The target was the DUF4288 domain-containing protein from Hahella.

Target sequence: MKIFWVIDTKVTALEGCGLSDDGSTYIFGRTVVPASTEEEAVSALKAHFDQGRIQLEEVISVVAYDEGDWSSDRHLLSKAYRLAKATNDIRSAAFISERSRDYTERKQQGLLDEEK

Starting minibinder sequence: HKLTKKDRKKMLMKLEAFGLLSGYKIQQMVDAGKSDKKKVRKYLKKFLRMVRAVYDQGTPKEKQHIYEIARDFMGKVKKAQ

Co-folded model of the target and the binder:
């Protein structure tokens, strides 16, 4: 029986594959990975990203889907989880550029006023 | 040109990543009330070009995966119109 791991990552794209057009250096991803162990999950994800010439810079967190609190991202994550489980395959729930993530954080904290 | 299985896996992963990345940016435009329709159309054209590059040679399972990616992405595009 496989565990479905939710892995948060920091990545770069190696060949302008269209993953960032806003001047960001880094992209943050959330990906569901079926594997028996945490280590296997990380290895599988790295191989998956290498295939697409996405360079894995950092593994931010690794949490089993059943053990995490996903209330802030439930809609997108639960869909990726359902699809990963149905196909026993890696499914990404999110890719967010560094600049897009910074904008979201500032807006949530009230640091952006109307964004001119 | 005939695609290998390795080629299709790479193209599918890039399609998924691009759809998620650009979909997020489209959603931010909608939430800000400042949809840049020219930029949304540019994302849509690139997304469709990526789909066309791999869809016809995809296995049924790969085609279903592409459909799921496209449905989510197009949902974002519709909101921006």
């Amino acid at each position: 029986m496989k565990i479905f791991w939710v892995i948060d990552t920091k990545v770069t794209a190696l060949e302008g594959c269209g993953l960032s057009d806003d001047g960001s250096t880094y992209i943050f991803g959330r990906t569901v990975v079926p594997a028996s162990t945490e280590e296997e999950a990380v290895s599988a994800l790295k191989a998956h990203f290498d295939q697409g010439r996405i360079q894995l810079e950092e593994v931010i967190s690794v949490v089993a889907y059943d053990e995490g609190d996903w209330s802030s991202d439930r809609h997108l994550l639960s869909k990726a989880y359902r699809l990963a489980k149905a196909t026993n395959d890696i499914r990404s729930a999110a890719f967010i550029s560094e600049r897009s993530r910074d904008y979201t954080e500032r807006k949530q904290q009230g640091l952006l006023d109307e964004e001119k | 040109h005939k695609l290998t299985k390795k080629d299709r896996k790479k193209m599918l992963m890039k399609l998924e990543a691009f759809g998620l990345l650009s979909g997020y940016k489209i959603q931010q435009m909608v939430d800000a009330g400042k949809s840049d329709k020219k930029k949304v159309r540019k994302y849509l054209k690139k997304f469709l070009r990526m789909v066309r590059a791999v869809y016809d040679q995809g296995t049924p399972k790969e085609k279903q995966h592409i459909y799921e990616i496209a449905r989510d992405f197009m949902g974002k595009v519709k909101k921006a119109q």

Nothing here rests on binding measurements; every structure and outcome is a prediction.

## Variant 1: D31S

Binder D31, on helix 1, only grazed target K107. The change to serine was predicted to hurt binding, and the starting design remained the parent. S31 made the same marginal contact, so the interface offered no explanation for the loss.

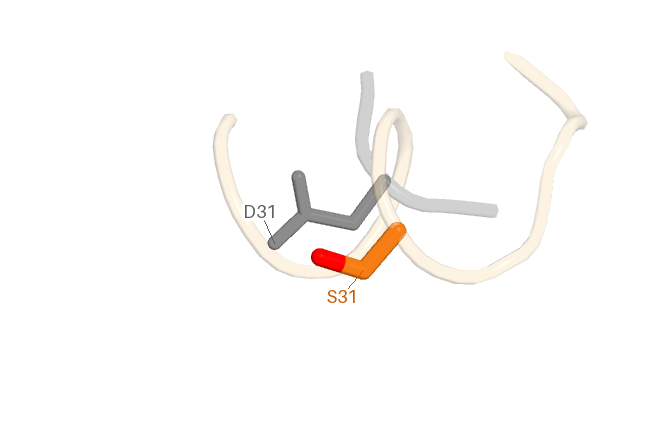
D31S is shown with the old side chain gray and the new one orange; target residues, blue in close-ups, are too distant to appear here. Only one of the repeated predictions is pictured each time, with dashes for its possible hydrogen bonds; the text counts only contacts that most of the models share.

## Variant 2: M13D and K61Q

Binder M13, on helix 1, lay against target H48, F49, G52 and I54, while K61, on helix 3, brushed target T87. Introducing both mutations sharply decreased predicted affinity, and they were dropped. The binder could no longer be placed reliably. Burying a charge in a largely nonpolar patch was a plausible cause, though neither mutation was tested alone.

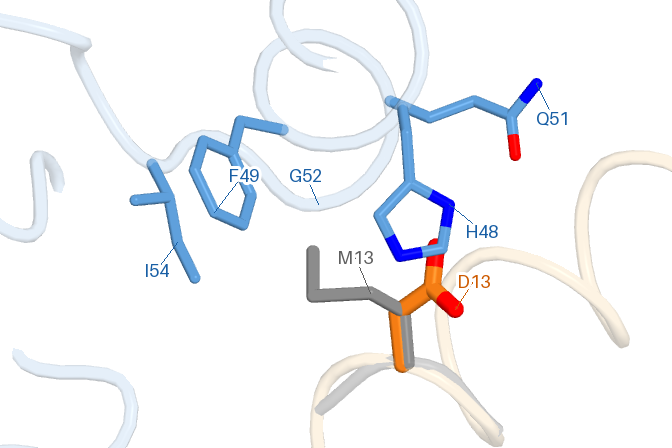
M13D is overlaid on the parent's pose, beside target H48, F49, Q51, G52 and I54.

## Variant 3: A17P

Binder A17 rested on target L19 and F95 from the middle of helix 1. When proline was modeled there, the complex was strongly destabilized, so alanine stayed. No dependable binding arrangement emerged. Proline lacks the backbone hydrogen that a helix needs, and it probably distorted the main binding helix.

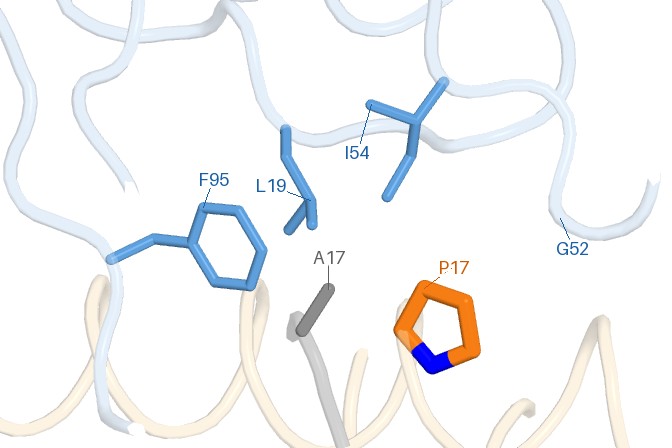
A17P is shown with target L19, G52, I54 and F95.

## Variant 4: Y24H and K61E

Binder Y24, on helix 1, packed against target I96 and S100 and hydrogen-bonded to T104; binder K61 skimmed target T87. The double change was predicted to hurt binding badly and was discarded. The binder docked differently, with H24 contacting target V59 and I60 and bonding to their backbone, while E61 found no lasting partner. Either the lost tyrosine contacts or the charge reversal could have unsettled the original placement.

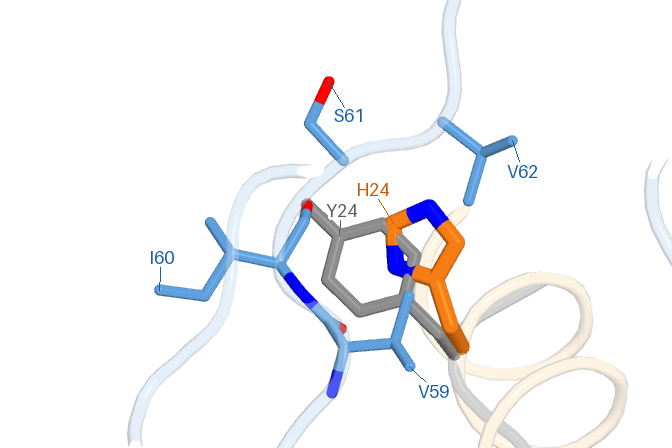
Y24H is shown near target V59, I60, S61 and V62, with the parent overlaid on the new pose.

## Variant 5: K14Q

Binder K14, on helix 1, leaned on target C17 and G52. Introducing glutamine greatly increased predicted affinity, and this variant became the parent. Q14 still packed against target G52 and added a hydrogen bond to its backbone, while binder K10 lost contact with that glycine. The neutral amide probably suited the spot because glycine leaves its backbone accessible to a polar partner.

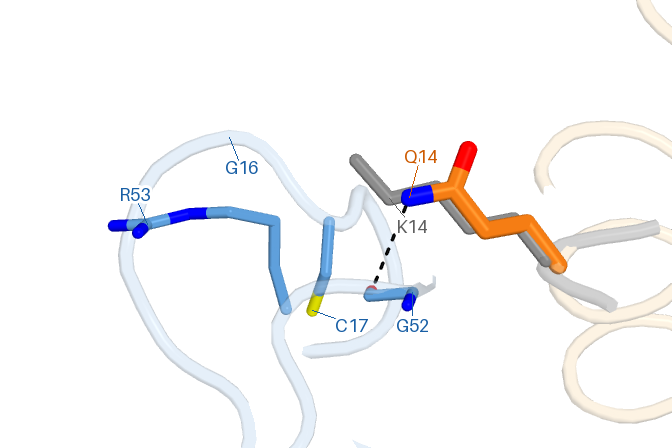
K14Q is shown with target G16, C17, G52 and R53.

## Variant 6: A17K and L21I

On helix 1, binder A17 touched target L19 and F95, and binder L21 nestled among target L19, I27, F95, I96 and S97. When the pair of mutations was modeled, the complex was severely destabilized, and the parent was kept. There was no trustworthy pose to inspect. A charge on this hydrophobic surface, a poor fit of the beta-branched isoleucine, or both may have been responsible.

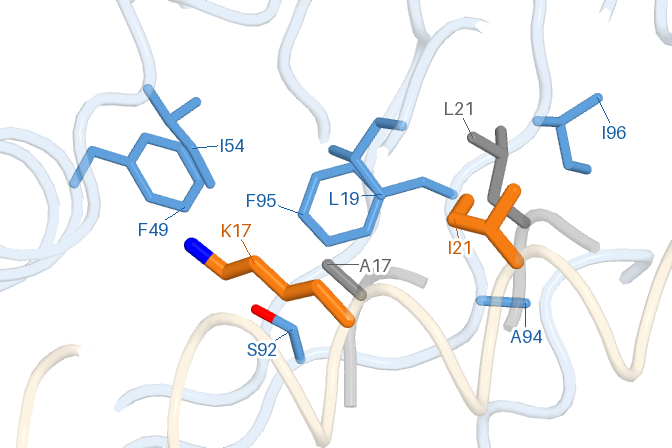
A17K and L21I are shown with target residues including L19, I54, F95 and I96.

## Variant 7: M13I and H65M

Binder M13 contacted target H48, F49 and I54, and binder H65, on helix 3, lay against target R91. The combined change was predicted to help binding, and both mutations joined K14Q in the parent.

I13 packed against target H48, Q51 and G52, while M65 stayed on target R91. Binder E16 gained a salt bridge to R91, and binder K25 traded its packing on target D22 for hydrogen bonds to target S97 and S100. Helix 1 may have seated more favorably, but the gain could not be assigned to either mutation.

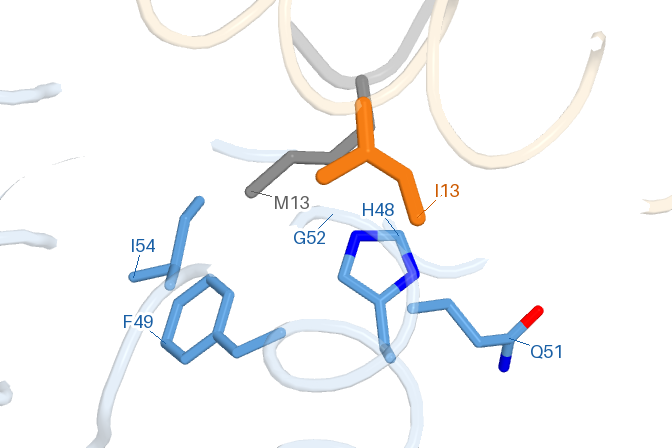
M13I is shown with target H48, F49, Q51, G52 and I54.

## Variant 8: K10L and M65D

Binder K10, early in helix 1, touched target Q51 and R53, and binder M65 touched target R91. Introducing leucine and aspartate left predicted affinity essentially unchanged, so neither was retained. L10 contacted target G52 and R53, and D65 formed a salt bridge with R91. Binder K25 regained its packing on target D22, while binder Q14 lost its packing on G52. These gains and losses may have offset each other.

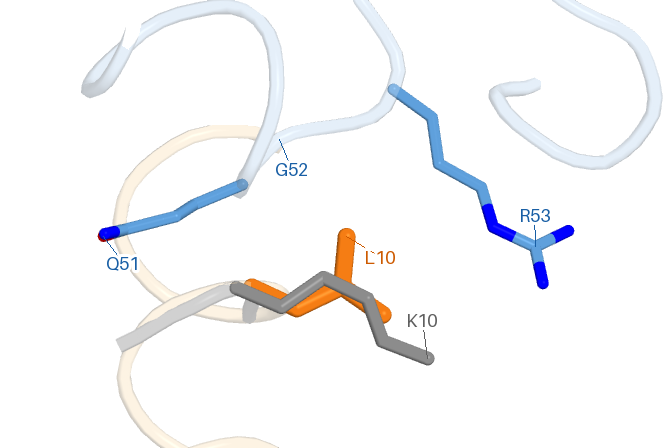
K10L is shown with target Q51, G52 and R53.

## Variant 9: K10R

The parent's K10 lay along target Q51 and R53. When arginine was modeled in its place, the complex was largely unaffected, and lysine stayed. R10 met the same residues, and binder K25 picked up packing on target D22. One long, positive side chain apparently served as well as the other.

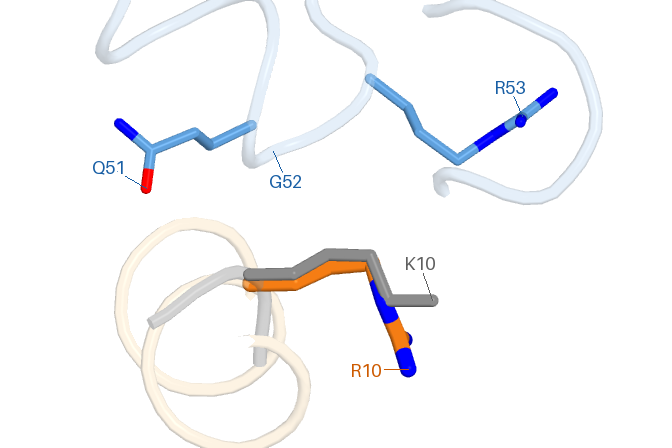
K10R is shown beside target Q51, G52 and R53.

## Variant 10: K10T

This mutation shortened the binder side chain that rested on target Q51 and R53. The change was predicted to be about neutral for binding and was not kept. T10 hydrogen-bonded to both the backbone and side chain of Q51, and the backbone of binder K6 also bonded to Q51.

Farther away, binder E68 formed a salt bridge with target R91. Binder K25 packed on target D22 but lost its bonds to target S97 and S100, which may have canceled the gains.

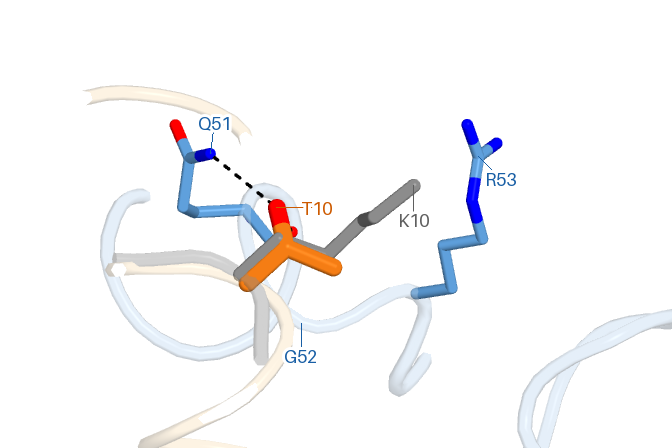
K10T is shown next to target Q51, G52 and R53.

## Variant 11: I13Y and M65E

Binder I13 sat against target H48, Q51 and G52, and binder M65 against target R91. Introducing tyrosine and glutamate decreased predicted affinity steeply, and the parent stood. The model gave no reliable placement. Since an acidic residue at binder position 65 had been tolerated in variant 8, crowding by the tyrosine ring was the likelier cause, although it was not isolated.

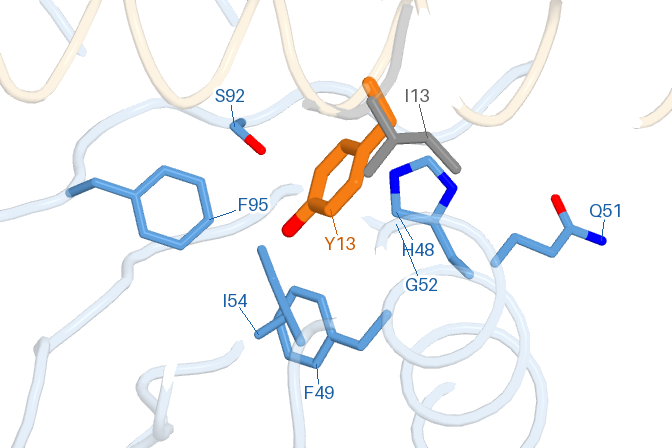
I13Y is shown with target residues including H48, F49, I54 and F95.

## Variant 12: F18Q and Y24H

Binder F18, on helix 1, scarcely reached target G18, whereas binder Y24 packed on target I96 and S100 and bonded to T104. When both mutations were modeled, the complex was about as stable as before, and neither was adopted.

Q18 contacted target L19, and H24 kept only I96. Binder Q14 gained a bond to the backbone of target G16, K25 packed on target D22, and E68 paired with target R91, while K61 left target T87. Tyrosine was thus dispensable in this setting. The loss in variant 4 may have involved K61E, or the added contacts may have compensated here.

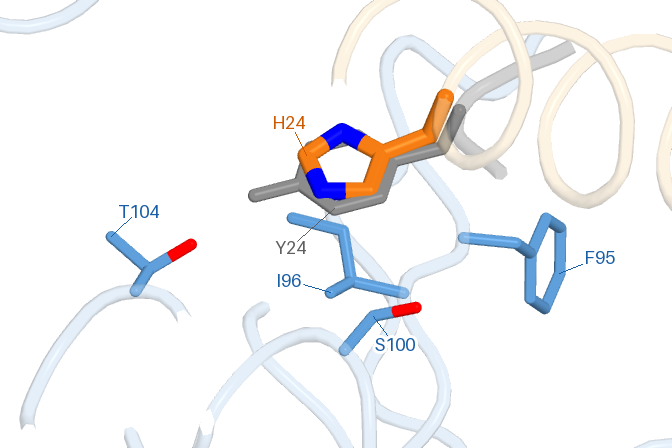
Y24H is shown with target F95, I96, S100 and T104.

## Variant 13: R71M and D72P

On helix 3, binder R71 had no persistent target contact, while D72 packed against target K79 and formed a salt bridge with it. The double change was computed to be roughly neutral for binding, leaving the parent in place. M71 remained unengaged, P72 touched target L76, and the backbone of binder E68 bonded to K79. This region seemed peripheral enough to absorb both a proline and a lost salt bridge.

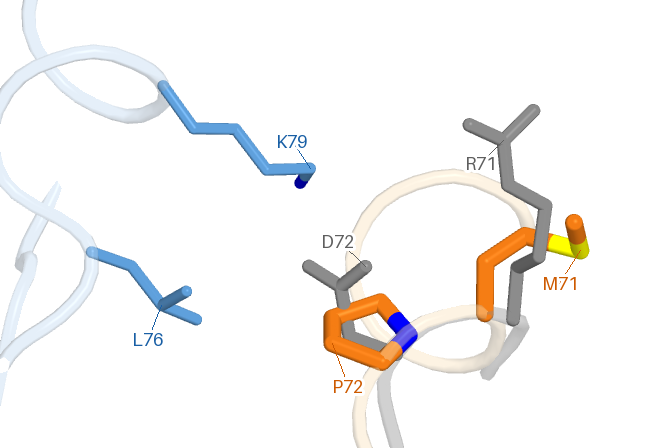
R71M and D72P are shown with target L76 and K79.

## Variant 14: K10E and K61I

Binder K10 contacted target Q51 and R53; binder K61, in this parent, lay on target T87 and formed a salt bridge with D89. Introducing the two mutations made little difference to predicted affinity, and they were set aside. E10 kept the packing and added a salt bridge to R53, while I61 had no stable partner. One ion pair may simply have replaced another.

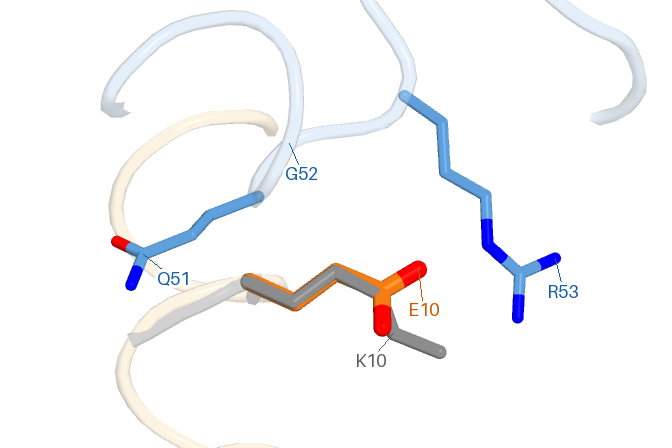
K10E is shown with target Q51, G52 and R53.

## Variant 15: Q14V and A17S

Binder Q14 packed on target C17 and G52 and bonded to the G52 backbone, and binder A17 rested on target F95. When valine and serine were modeled, the complex was greatly destabilized, and both were rejected.

The binder shifted, leaving V14 just within reach of target Q51 and S17 against target G52 and I54. Binder E16, L21 and Y24 gained contacts with target H48, A13 and I27, respectively, while binder K10, I13 and E16 lost their packing on target Q51, G52 and S92. Removing the backbone bond and placing a hydroxyl by a nonpolar patch could each have contributed.

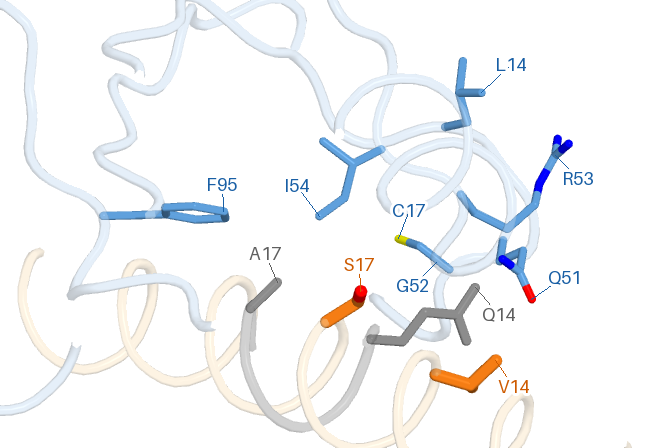
Q14V and A17S are shown with target residues including C17, Q51, G52, I54 and F95.

## Variant 16: K46Q and K61L

Binder K46, on helix 2, lightly brushed target G18 and L19, and binder K61 engaged target T87 and D89. The paired change was predicted to be close to neutral for binding and was not carried forward. Neither new residue held a target contact. Binder K25 gained packing on target D22 and lost its bond to target S100. As in variant 14, the salt bridge to D89 appeared expendable.

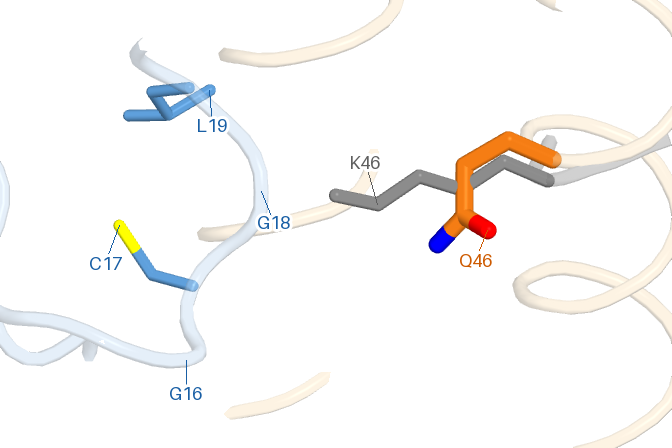
K46Q is shown with target G16, C17, G18 and L19.

## Variant 17: E16T

Binder E16, on helix 1, formed a salt bridge with target R91, packed on target S92 and bonded to its backbone. Introducing threonine decreased predicted affinity drastically, so glutamate stayed. No well-defined complex was obtained. Short and uncharged, threonine probably could not reproduce glutamate's hold on this target strand.

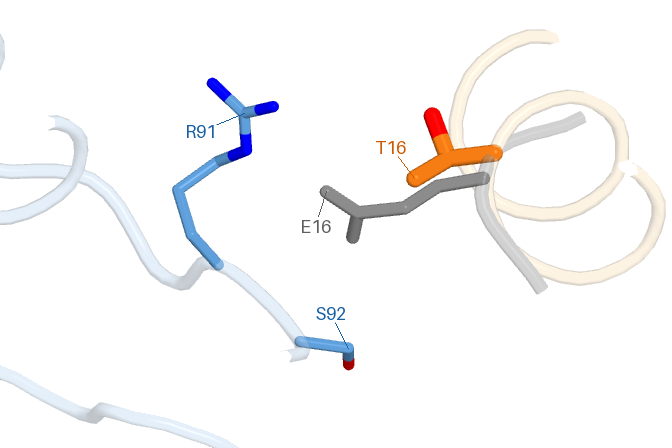
E16T is overlaid on the parent's pose, beside target R91 and S92.

## Variant 18: A17F

In the parent, binder A17 packed only on target F95. When phenylalanine was modeled there, the stability of the complex hardly changed, and the parent was retained. F17 reached target V11, A13, C17, I27, I54 and F95. Binder K10 and Q14 gained polar contacts with target E15, and binder K42 paired with target D21, while binder K25 lost its bond to target S97. The site evidently had room for a nonpolar ring, but the contacts did not explain why filling it brought no gain.

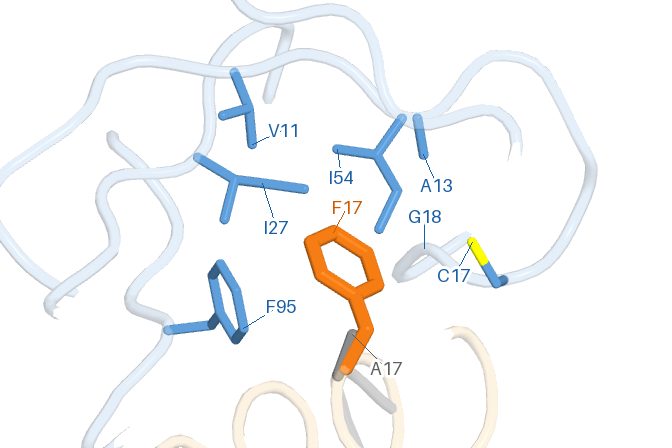
A17F is shown with target residues including V11, A13, C17, I27, I54 and F95.

## The final design and the target's preferences

The best design was variant 7, carrying M13I, K14Q and H65M. It was predicted to bind far better than the start, with a confidently modeled interface.

Final sequence: HKLTKKDRKKMLIQLEAFGLLSGYKIQQMVDAGKSDKKKVRKYLKKFLRMVRAVYDQGTPKEKQMIYEIARDFMGKVKKAQ

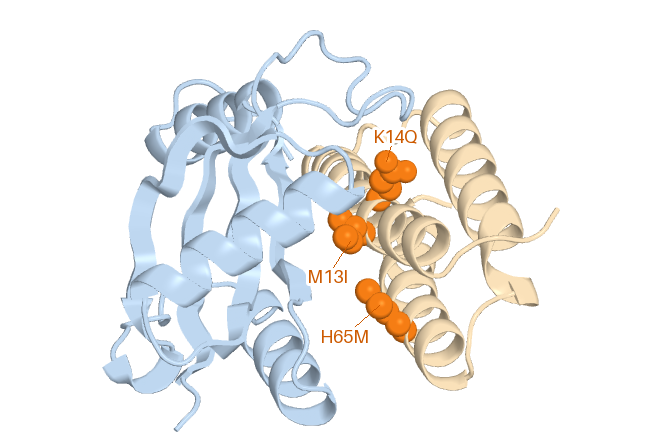
The final complex is shown with the target pale blue, the binder pale orange and the side chains that differ from the start as orange spheres.

The predictions favored an interface carried by binder helix 1. The clearest single-mutation evidence supported glutamine at position 14, bonding to the backbone of target G52, and glutamate at 16, engaging target R91 and S92. A medium-sized hydrophobic residue suited binder position 13, with isoleucine favored in combination with M65, and position 17 accepted alanine or phenylalanine. Binder L20 and L21 covered the target strand around F95, and binder Y24, K25 and Q28 supplied hydrogen bonds around target S97, S100 and T104, though none of these five binder residues was mutated alone.

Binder position 10 was permissive, and positions 18, 24, 46, 61, 65, 71 and 72 tolerated at least one paired substitution. The predictions argued against proline at 17, threonine at 16 and, less strongly, serine at 31. They also strongly disfavored four pairs whose members were not tested singly: M13D with K61Q, I13Y with M65E, A17K with L21I, and Q14V with A17S. Y24H with K61E fared similarly poorly. Overall, they favored an unbroken helix 1 with nonpolar side chains at 13, 17 and 21 and the polar anchors at 14 and 16 intact.